Interviewer: What chemical problem does this site on the Activator of HSP90 ATPase from Psychromonas sp. Urea-02u-13 pose?

Designer: It mixes greasy side chains with polar ones, so a binder must cover the former without burying the latter unpartnered. All structures and outcomes here are unverified predictions, computed rather than measured.

Interviewer: The target sequence is MVSEVSQRISANRQLTSKERFLQKLSIKQSIVINAPAHAIYQALTRSEQIPLYFPIKLVISKWRVGESVEYKGEINGLPFTDYGVIEKLVPNVCYQYRYWSDNHGTQQCAESYVTICYQLQVVNHQVTRLLMTQDNLVSEEMLTVMDEIVWPQLLTALKNHVQANYLKSQITVAL

Our 68-residue starting minibinder is RKYVRELLPYLFFFFERDPDDGDEEIAFVEELLADADDDDDDDDDRELLEEILREMREIQREQRRRRR

Predicted structure:
């Protein structure tokens, strides 16, 4: 298990300095969730649900396109904020925002924003595929860590939350 | 280079879910700390990483003590 990230980094093609300067790095991952699209969309866009599966404490938003969404968290008691702008809100289909975090160690400017997009593809009435994309990553090292270690665990946490929450609601209805 | 802090909320979140099985998260923070020592401009990041690592080790030790 040791060096798995290093092994995958070494497999990447080396880029010239100009190519690295102009390259826009991105991640795409998908996960199949045993729940309808509306249950997933609610977990992604309801302020009270997000902290249950994502490492933040509070979400503040009016949930309108073009307006802010702030994700506030803590690292061992030290607060941070992801300052976001909602770009797309298509009910049960798509949620996209861009953000900058005061925890990233970068200047807050247009080039420092990262875009996250969640798209929902209905497989059937109780199964949905979620596609996540993250654009504008700062380096190939960060891309590898986010792609191989962080996002798989975040998507699994989201899946587990949604399925448990939906199953609970279905048990109530069946009675 | 300065994106070390971006990873910490995720690493700590995964660690808190199962501290007994958190050796990989601890090792990753140790690796981040070693990288921070190579960059003099990141003294604040080094202190944060050292504090986080100390807390993770203490949480893991306490969890193992309570279970055994």
């Amino acid at each position: 298990m040791v060096s798995e990230v290093s092994q995958r980094i070494s497999a990447n093609r080396q880029l010239t300095s100009k190519e690295r300067f102009l390259q826009k790095l991105s991640i795409k991952q998908s996960i199949v969730i045993n729940a309808p699209a509306h249950a997933i969309y609610q977990a992604l866009t309801r302020s009270e649900q997000i902290p249950l599966y994502f490492p933040i404490k509070l979400v503040i938003s009016k949930w309108r396109v073009g307006e802010s969404v702030e994700y506030k968290g803590e690292i061992n008691g030290l607060p941070f904020t992801d300052y976001g702008v909602i770009e797309k809100l298509v009910p049960n289909v798509c949620y996209q925002y861009r953000y900058w975090s005061d925890n990233h160690g970068t200047q807050q400017c247009a080039e420092s924003y990262v875009t996250i997009c969640y798209q929902l593809q209905v497989v059937n009435h109780q199964v949905t595929r979620l596609l996540m994309t993250q654009d504008n990553l700062v380096s190939e090292e960060m891309l590898t860590v986010m792609d191989e270690i962080v996002w798989p665990q975040l998507l699994t946490a989201l899946k587990n939350h949604v399925q448990a929450n939906y199953l609970k609601s279905q048990i109530t209805v069946a009675l | 280079r300065k994106y070390v802090r971006e990873l910490l909320p995720y690493l700590f979140f995964f660690f808190e879910r199962d501290p007994d099985d958190g050796d990989e998260e601890i090792a990753f923070v140790e690796e981040l700390l070693a990288d921070a020592d190579d960059d003099d401009d990141d003294d604040d990041d080094r202190e944060l990483l050292e504090e986080i690592l100390r807390e993770m080790r203490e949480i893991q030790r306490e969890q193992r003590r309570r279970r055994r």

The first mutant has proline in place of Lys2, lysine in place of Glu6 and tyrosine in place of Leu7. Is it likely to gain or lose affinity?

Designer: Likely to lose it. Lys2, in the binder's opening loop, rests on target Gly105. In helix 1, Glu6 hydrogen-bonds to target His104, and Leu7 lies against target Met142 and Val145. The mutant has no reliable placement, so the cause is unclear.

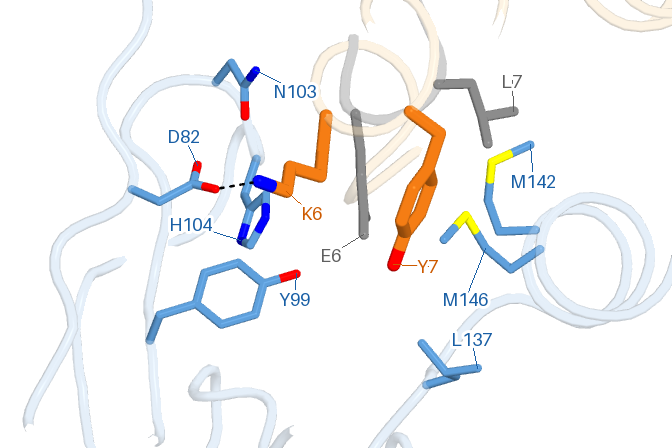
Lysine replacing Glu6 and tyrosine replacing Leu7 near target His104 and Met142, with old side chains gray, new ones orange and target residues blue. Each close-up shows one of several predicted models, with close polar atoms joined by dashes; the text counts only contacts that most of the models share.

Interviewer: With lysine in place of both Glu6 and Glu55, binding stays about equal. True or false?

Designer: False; it is predicted to weaken, with no dependable pose. Glu55, in helix 3, only grazes target Asn76. Both mutants so far reverse the charge at position 6, which may spoil its bond to target His104.

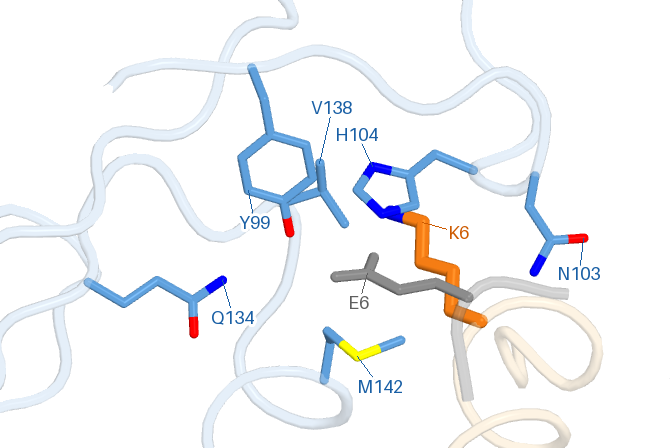
Lysine replacing Glu6, near target Tyr99, Asn103 and His104.

Interviewer: Do phenylalanine in place of Leu8 and tyrosine in place of Phe28 improve or spoil binding?

Designer: They probably spoil it. Leu8 in helix 1 meets target Ile75, and Phe28 in helix 2 meets target Val145. Either larger side chain might crowd its partner, but the mutant's position is uncertain.

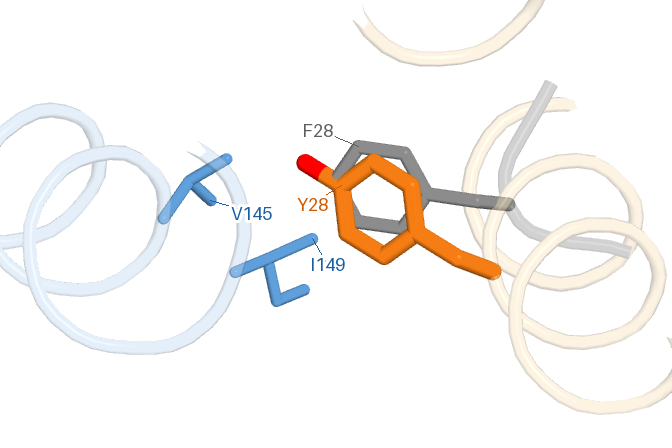
Tyrosine replacing Phe28, near target Val145 and Ile149.

Interviewer: Might isoleucine in place of Leu7, with asparagine in place of Ile52, bind more poorly?

Designer: No, predicted binding is similar. Ile7 keeps target Val145 but loses Met142. In helix 3, Asn52 trades packing on target Ile75 and Asn76 for a hydrogen bond to Asn76, while binder Leu48 takes up Ile75. The starting design remains the current lead.

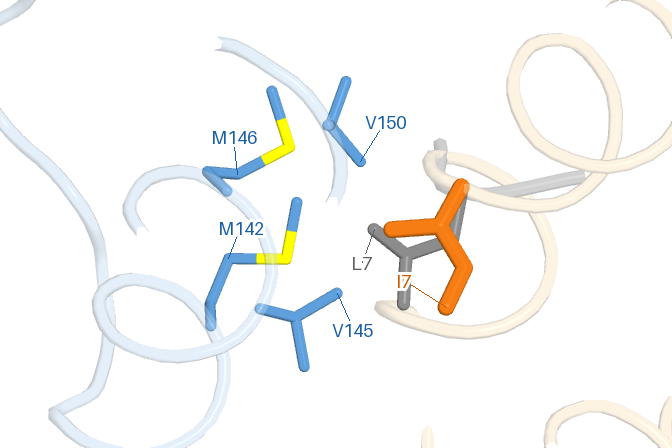
Isoleucine replacing Leu7, near target Met142, Val145 and Met146.

Interviewer: Would skipping tyrosine in place of Glu6, isoleucine in place of Phe12 and threonine in place of Phe28 mean missing a better binder?

Designer: Yes, the model favors this mutant, and it becomes the current lead. Tyr6 gives up glutamate's bond to target His104 but hydrogen-bonds to target Tyr99, Gln134 and the Asn103 backbone, and packs against His104, Met142 and Met146. A ring with a polar tip plausibly suits that mixed pocket. Ile12 in helix 1 and Thr28 only brush the target, though no replacement is tested alone.

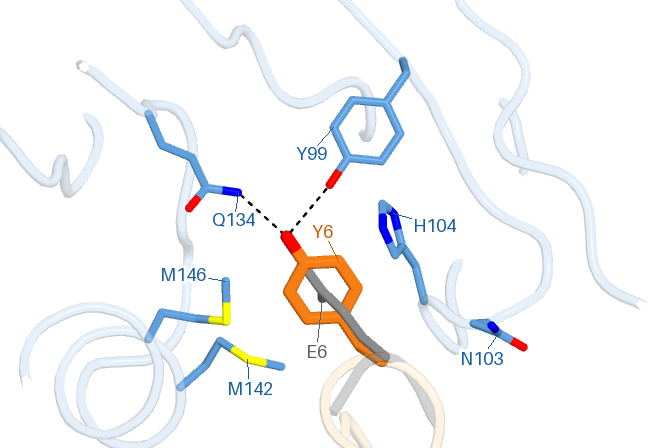
Tyrosine replacing Glu6, among target Tyr99, His104, Gln134 and Met146.

Interviewer: Is binding diminished with alanine in place of Arg5, leucine in place of Phe13 and glutamate in place of Phe14?

Designer: Yes, sharply, in the prediction. Along helix 1, Arg5 leans on target Asn103, Phe13 covers target Tyr53, Phe54 and Pro55, and Phe14 covers target Val150, Gln153 and Leu154. No convincing pose remains, perhaps because rings are lost and a charge faces greasy surface.

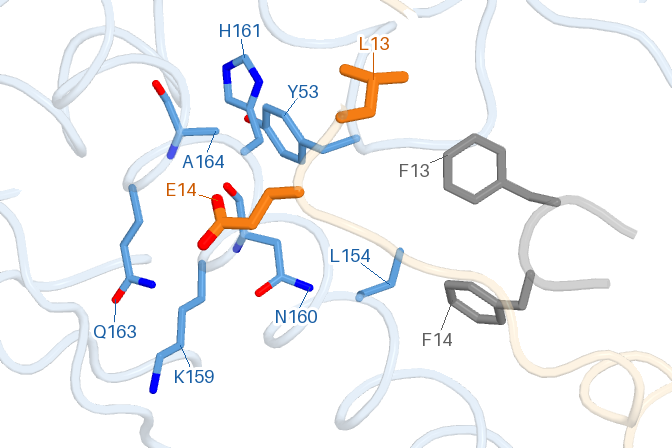
Leucine replacing Phe13 and glutamate replacing Phe14, overlaid on the earlier pose near target Tyr53 and Leu154.

Interviewer: Do proline in place of Lys2 and phenylalanine in place of Tyr10 gain or lose affinity?

Designer: Likely neither, so the current lead stays. Pro2 settles on target Gly105, which Lys2 now only skims. Phe10, in helix 1, keeps tyrosine's contacts with target Phe54, Pro55, Met146, Val150 and Leu154, suggesting the hydroxyl is dispensable.

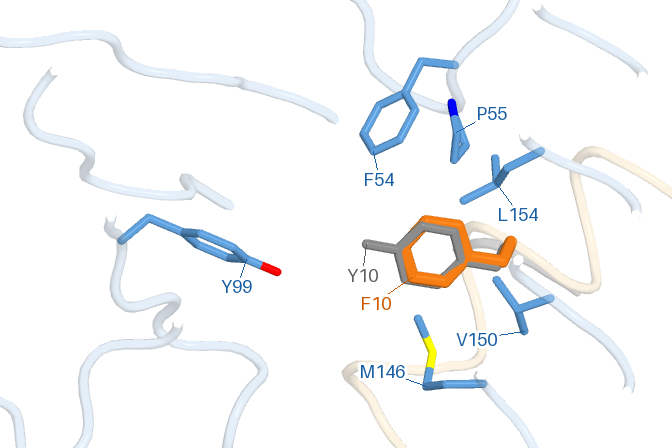
Phenylalanine replacing Tyr10, among target Phe54, Pro55, Met146 and Leu154.

Interviewer: Leucine in place of Tyr6 and phenylalanine in place of Leu7 leave binding about equal. True or false?

Designer: False; predicted binding is far worse, and the pose is unresolved. Leucine cannot make tyrosine's side-chain hydrogen bonds, and a ring at position 7 may fit poorly against target Val145 and Met146.

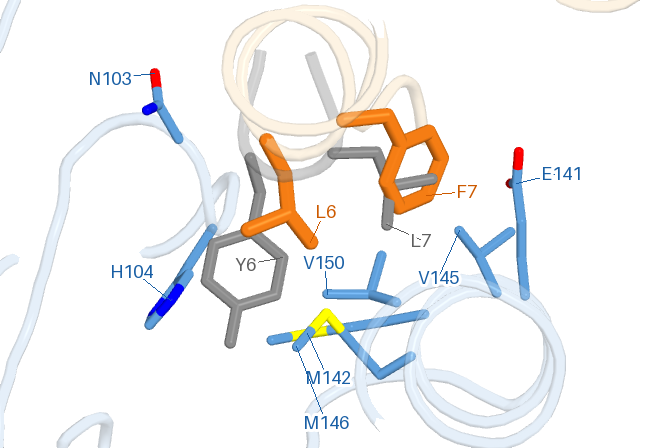
Leucine replacing Tyr6 and phenylalanine replacing Leu7, near target His104, Val145 and Met146.

Interviewer: Do tyrosine in place of Lys2, glutamine in place of Ile12 and valine in place of Phe13 help or harm?

Designer: They are expected to harm binding greatly, leaving no trustworthy pose. Lys2 and Ile12 hardly reach the target, so I suspect the loss of Phe13's ring from target Tyr53, Phe54 and Pro55.

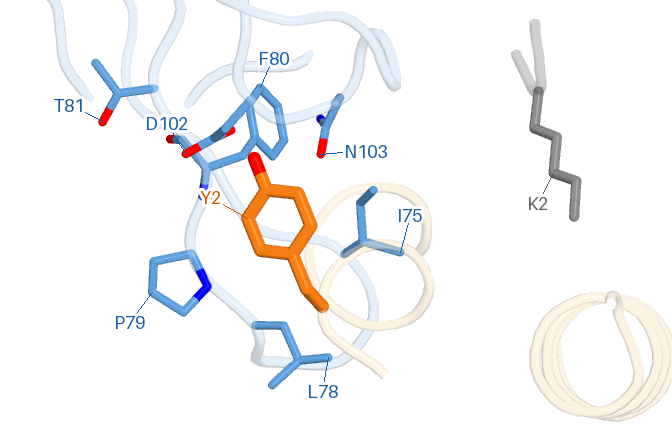
Tyrosine replacing Lys2, overlaid on the earlier pose with target Ile75, Phe80 and Asn103.

Interviewer: Might lysine in place of Leu8 and leucine in place of Glu25 bind more poorly?

Designer: Yes, much poorer binding is expected, with no clear placement. Lysine brings charge to the greasy contact with target Ile75, and leucine cannot keep the hydrogen bond from Glu25, in helix 2, to target Gln153. Their shares cannot be separated.

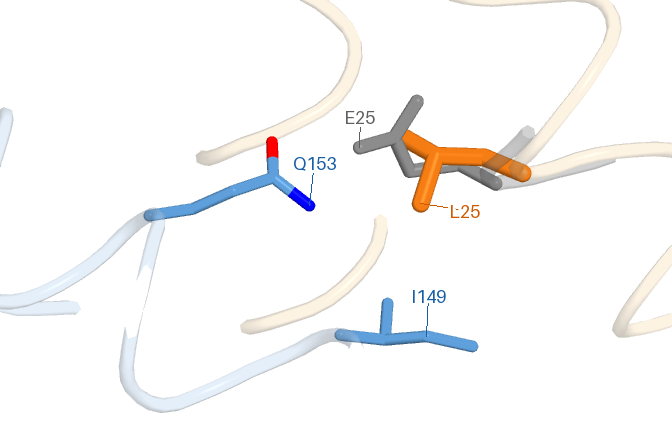
Leucine replacing Glu25, overlaid on the earlier pose beside target Ile149 and Gln153.

Interviewer: I'm tempted to drop tyrosine in place of Lys2, lysine in place of Pro9 and tyrosine in place of Phe14. Would I miss a better binder?

Designer: No, predicted binding falls steeply and the model cannot settle on a pose. Pro9, in helix 1, nestles against target Ile75 and Phe80, where a long, charged chain may fit badly. A hydroxyl at position 14 could also be unwelcome near target Leu154.

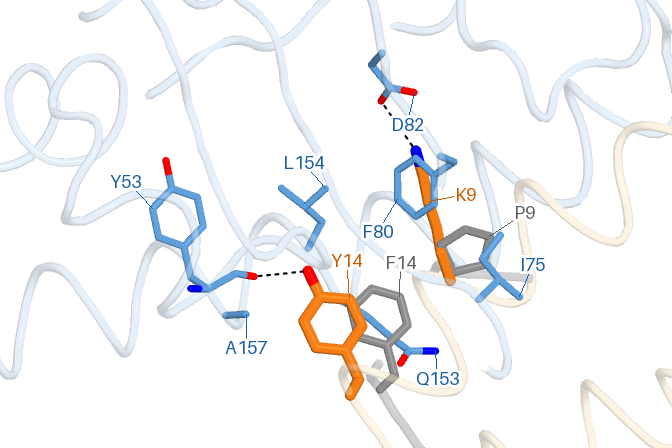
Tyrosine replacing Phe14 and lysine replacing Pro9, near target Ile75, Phe80 and Leu154.

Interviewer: Is binding diminished with phenylalanine in place of Arg5 and valine in place of both Tyr10 and Arg17?

Designer: Yes, heavily, by prediction, and the placement is unreliable. Arg5 touches target Asn103, while Arg17, in helix 1, only brushes target Leu52 and Tyr53. Valine may be too small for the hydrophobic patch that either ring covers at position 10.

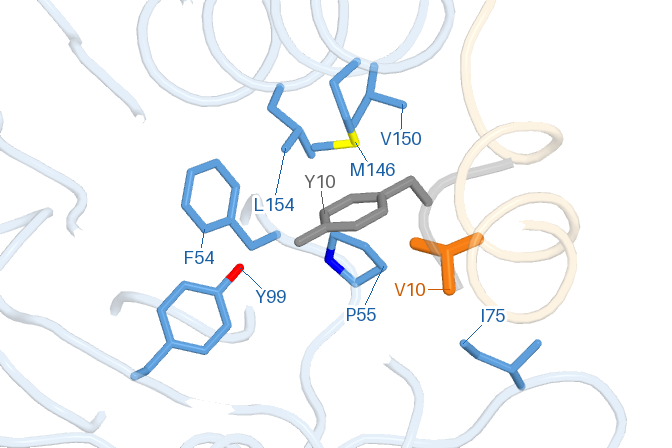
Valine replacing Tyr10, among target Phe54, Pro55, Val150 and Leu154.

Interviewer: Do glycine in place of Tyr3 and asparagine in place of Asp35 gain or lose affinity?

Designer: They likely gain it, and this mutant becomes the current lead. The opening loop gives up Tyr3's packing on target Met142 for a backbone hydrogen bond between Gly3 and target His104, perhaps through glycine's flexibility. In helix 2, Asp35 has no steady partner, but neutral Asn35 hydrogen-bonds to target Glu141, which aspartate would tend to repel. Binder Arg1 also gains a salt bridge to Glu141.

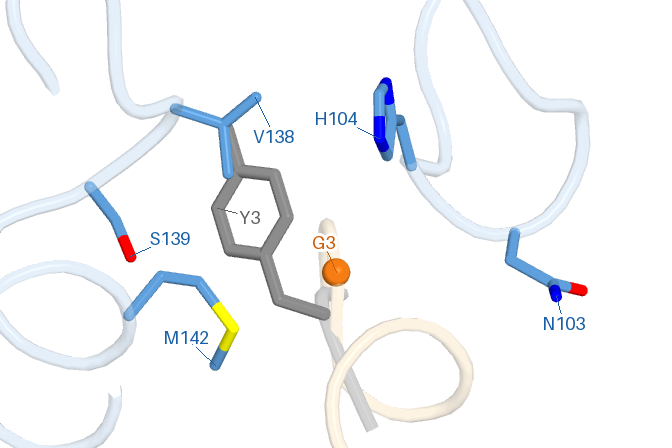
Glycine replacing Tyr3, near target His104, Ser139 and Met142.

Interviewer: Phenylalanine in place of both Tyr10 and Glu25, with threonine in place of Glu55, leaves binding about equal. True or false?

Designer: False; predicted binding is far better, making this the current lead. Phe25 exchanges a hydrogen bond to target Gln153 for packing on Ile149 and Gln153. Phe10 keeps its contacts, and Thr55 loses the bond Glu55 by now makes to target Asn76. Binder Tyr6 gains packing on target Tyr99 and Ser101 but releases Gln134. Since Phe10 appeared in a neutral mutant, Phe25's broad ring is a plausible but unproven source of the gain.

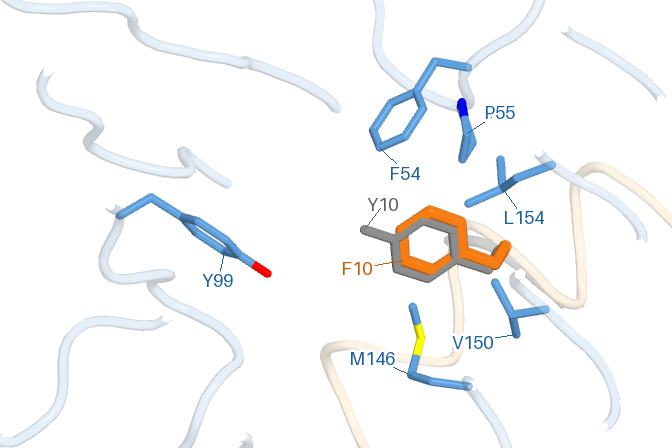
Phenylalanine replacing Tyr10, among target Phe54, Tyr99, Met146 and Val150.

Interviewer: Do alanine in place of Glu31, proline in place of Asp42 and valine in place of Ile52 improve or spoil binding?

Designer: Neither, the model suggests, so they are not kept. Position 31 in helix 2 and position 42 in a loop have no lasting target contact before or after. Val52, like isoleucine, only skims target Ile75 and Asn76.

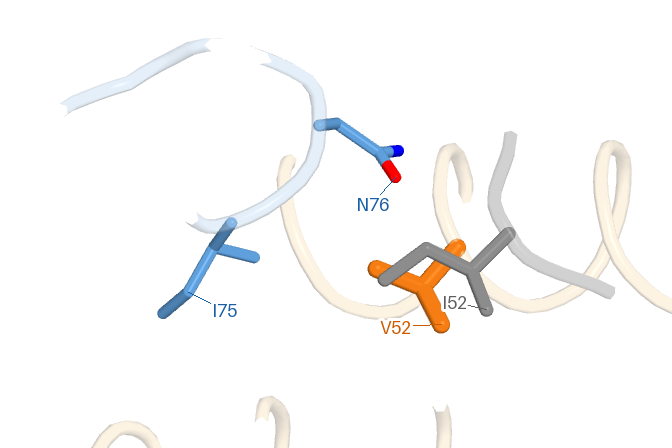
Valine replacing Ile52, beside target Ile75 and Asn76.

Interviewer: Might glutamine in place of Leu7, valine in place of Leu8 and lysine in place of Leu48 bind more poorly?

Designer: Yes, far poorer binding is expected, without a credible pose. Leu7 covers target Met142, Val145 and Met146, while Leu8 and helix 3's Leu48 meet target Ile75. Polar or shorter side chains presumably cover these greasy surfaces less well.

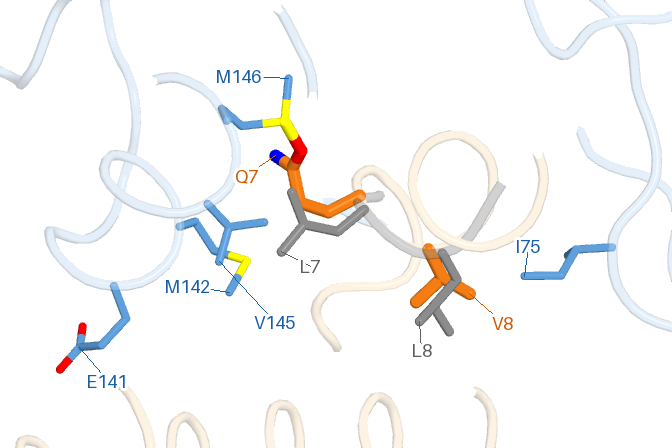
Glutamine replacing Leu7 and valine replacing Leu8, near target Ile75, Val145 and Met146.

Interviewer: Which design comes out best overall?

Designer: The one carrying Gly3, Tyr6, Phe10, Ile12, Phe25, Thr28, Asn35 and Thr55. It is predicted to bind far better than the start, with a confidently modelled interface.

Its sequence is RKGVRYLLPFLIFFFERDPDDGDEFIATVEELLANADDDDDDDDDRELLEEILRTMREIQREQRRRRR

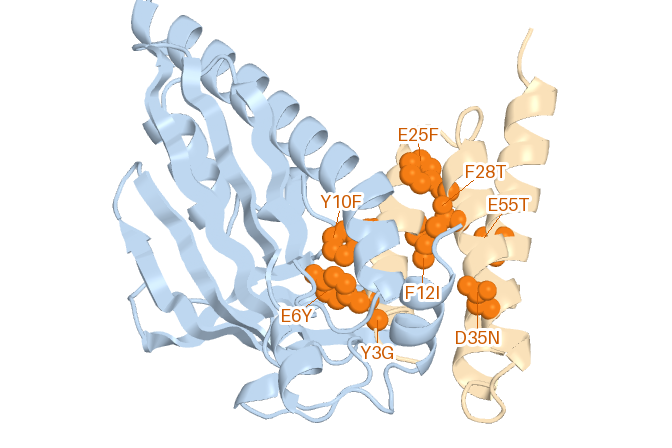
The final complex, with the target pale blue, the binder pale orange and side chains that differ from the start as orange spheres.

Interviewer: So what does this target want from a binder?

Designer: The predictions favor an interface carried by helix 1. Binder position 6 suits tyrosine, bonding to target Tyr99 while packing on the methionines. Position 10 takes either tyrosine or phenylalanine, and positions 13 and 14 favor phenylalanine, together covering the target's Tyr53 to Pro55 stretch and Leu154. Leucine or isoleucine at 7 covers target Val145, while binder Leu8, Pro9 and Leu48 meet target Ile75. Around this core, they favor glycine at 3, phenylalanine at 25 against target Ile149, and hydrogen-bond donors facing target Glu141.

Since replacements come in groups, the cautions are inferences: avoid lysine or leucine at 6, rings at 7 and 8, smaller side chains at 10 and 13, and charges against the greasy patches.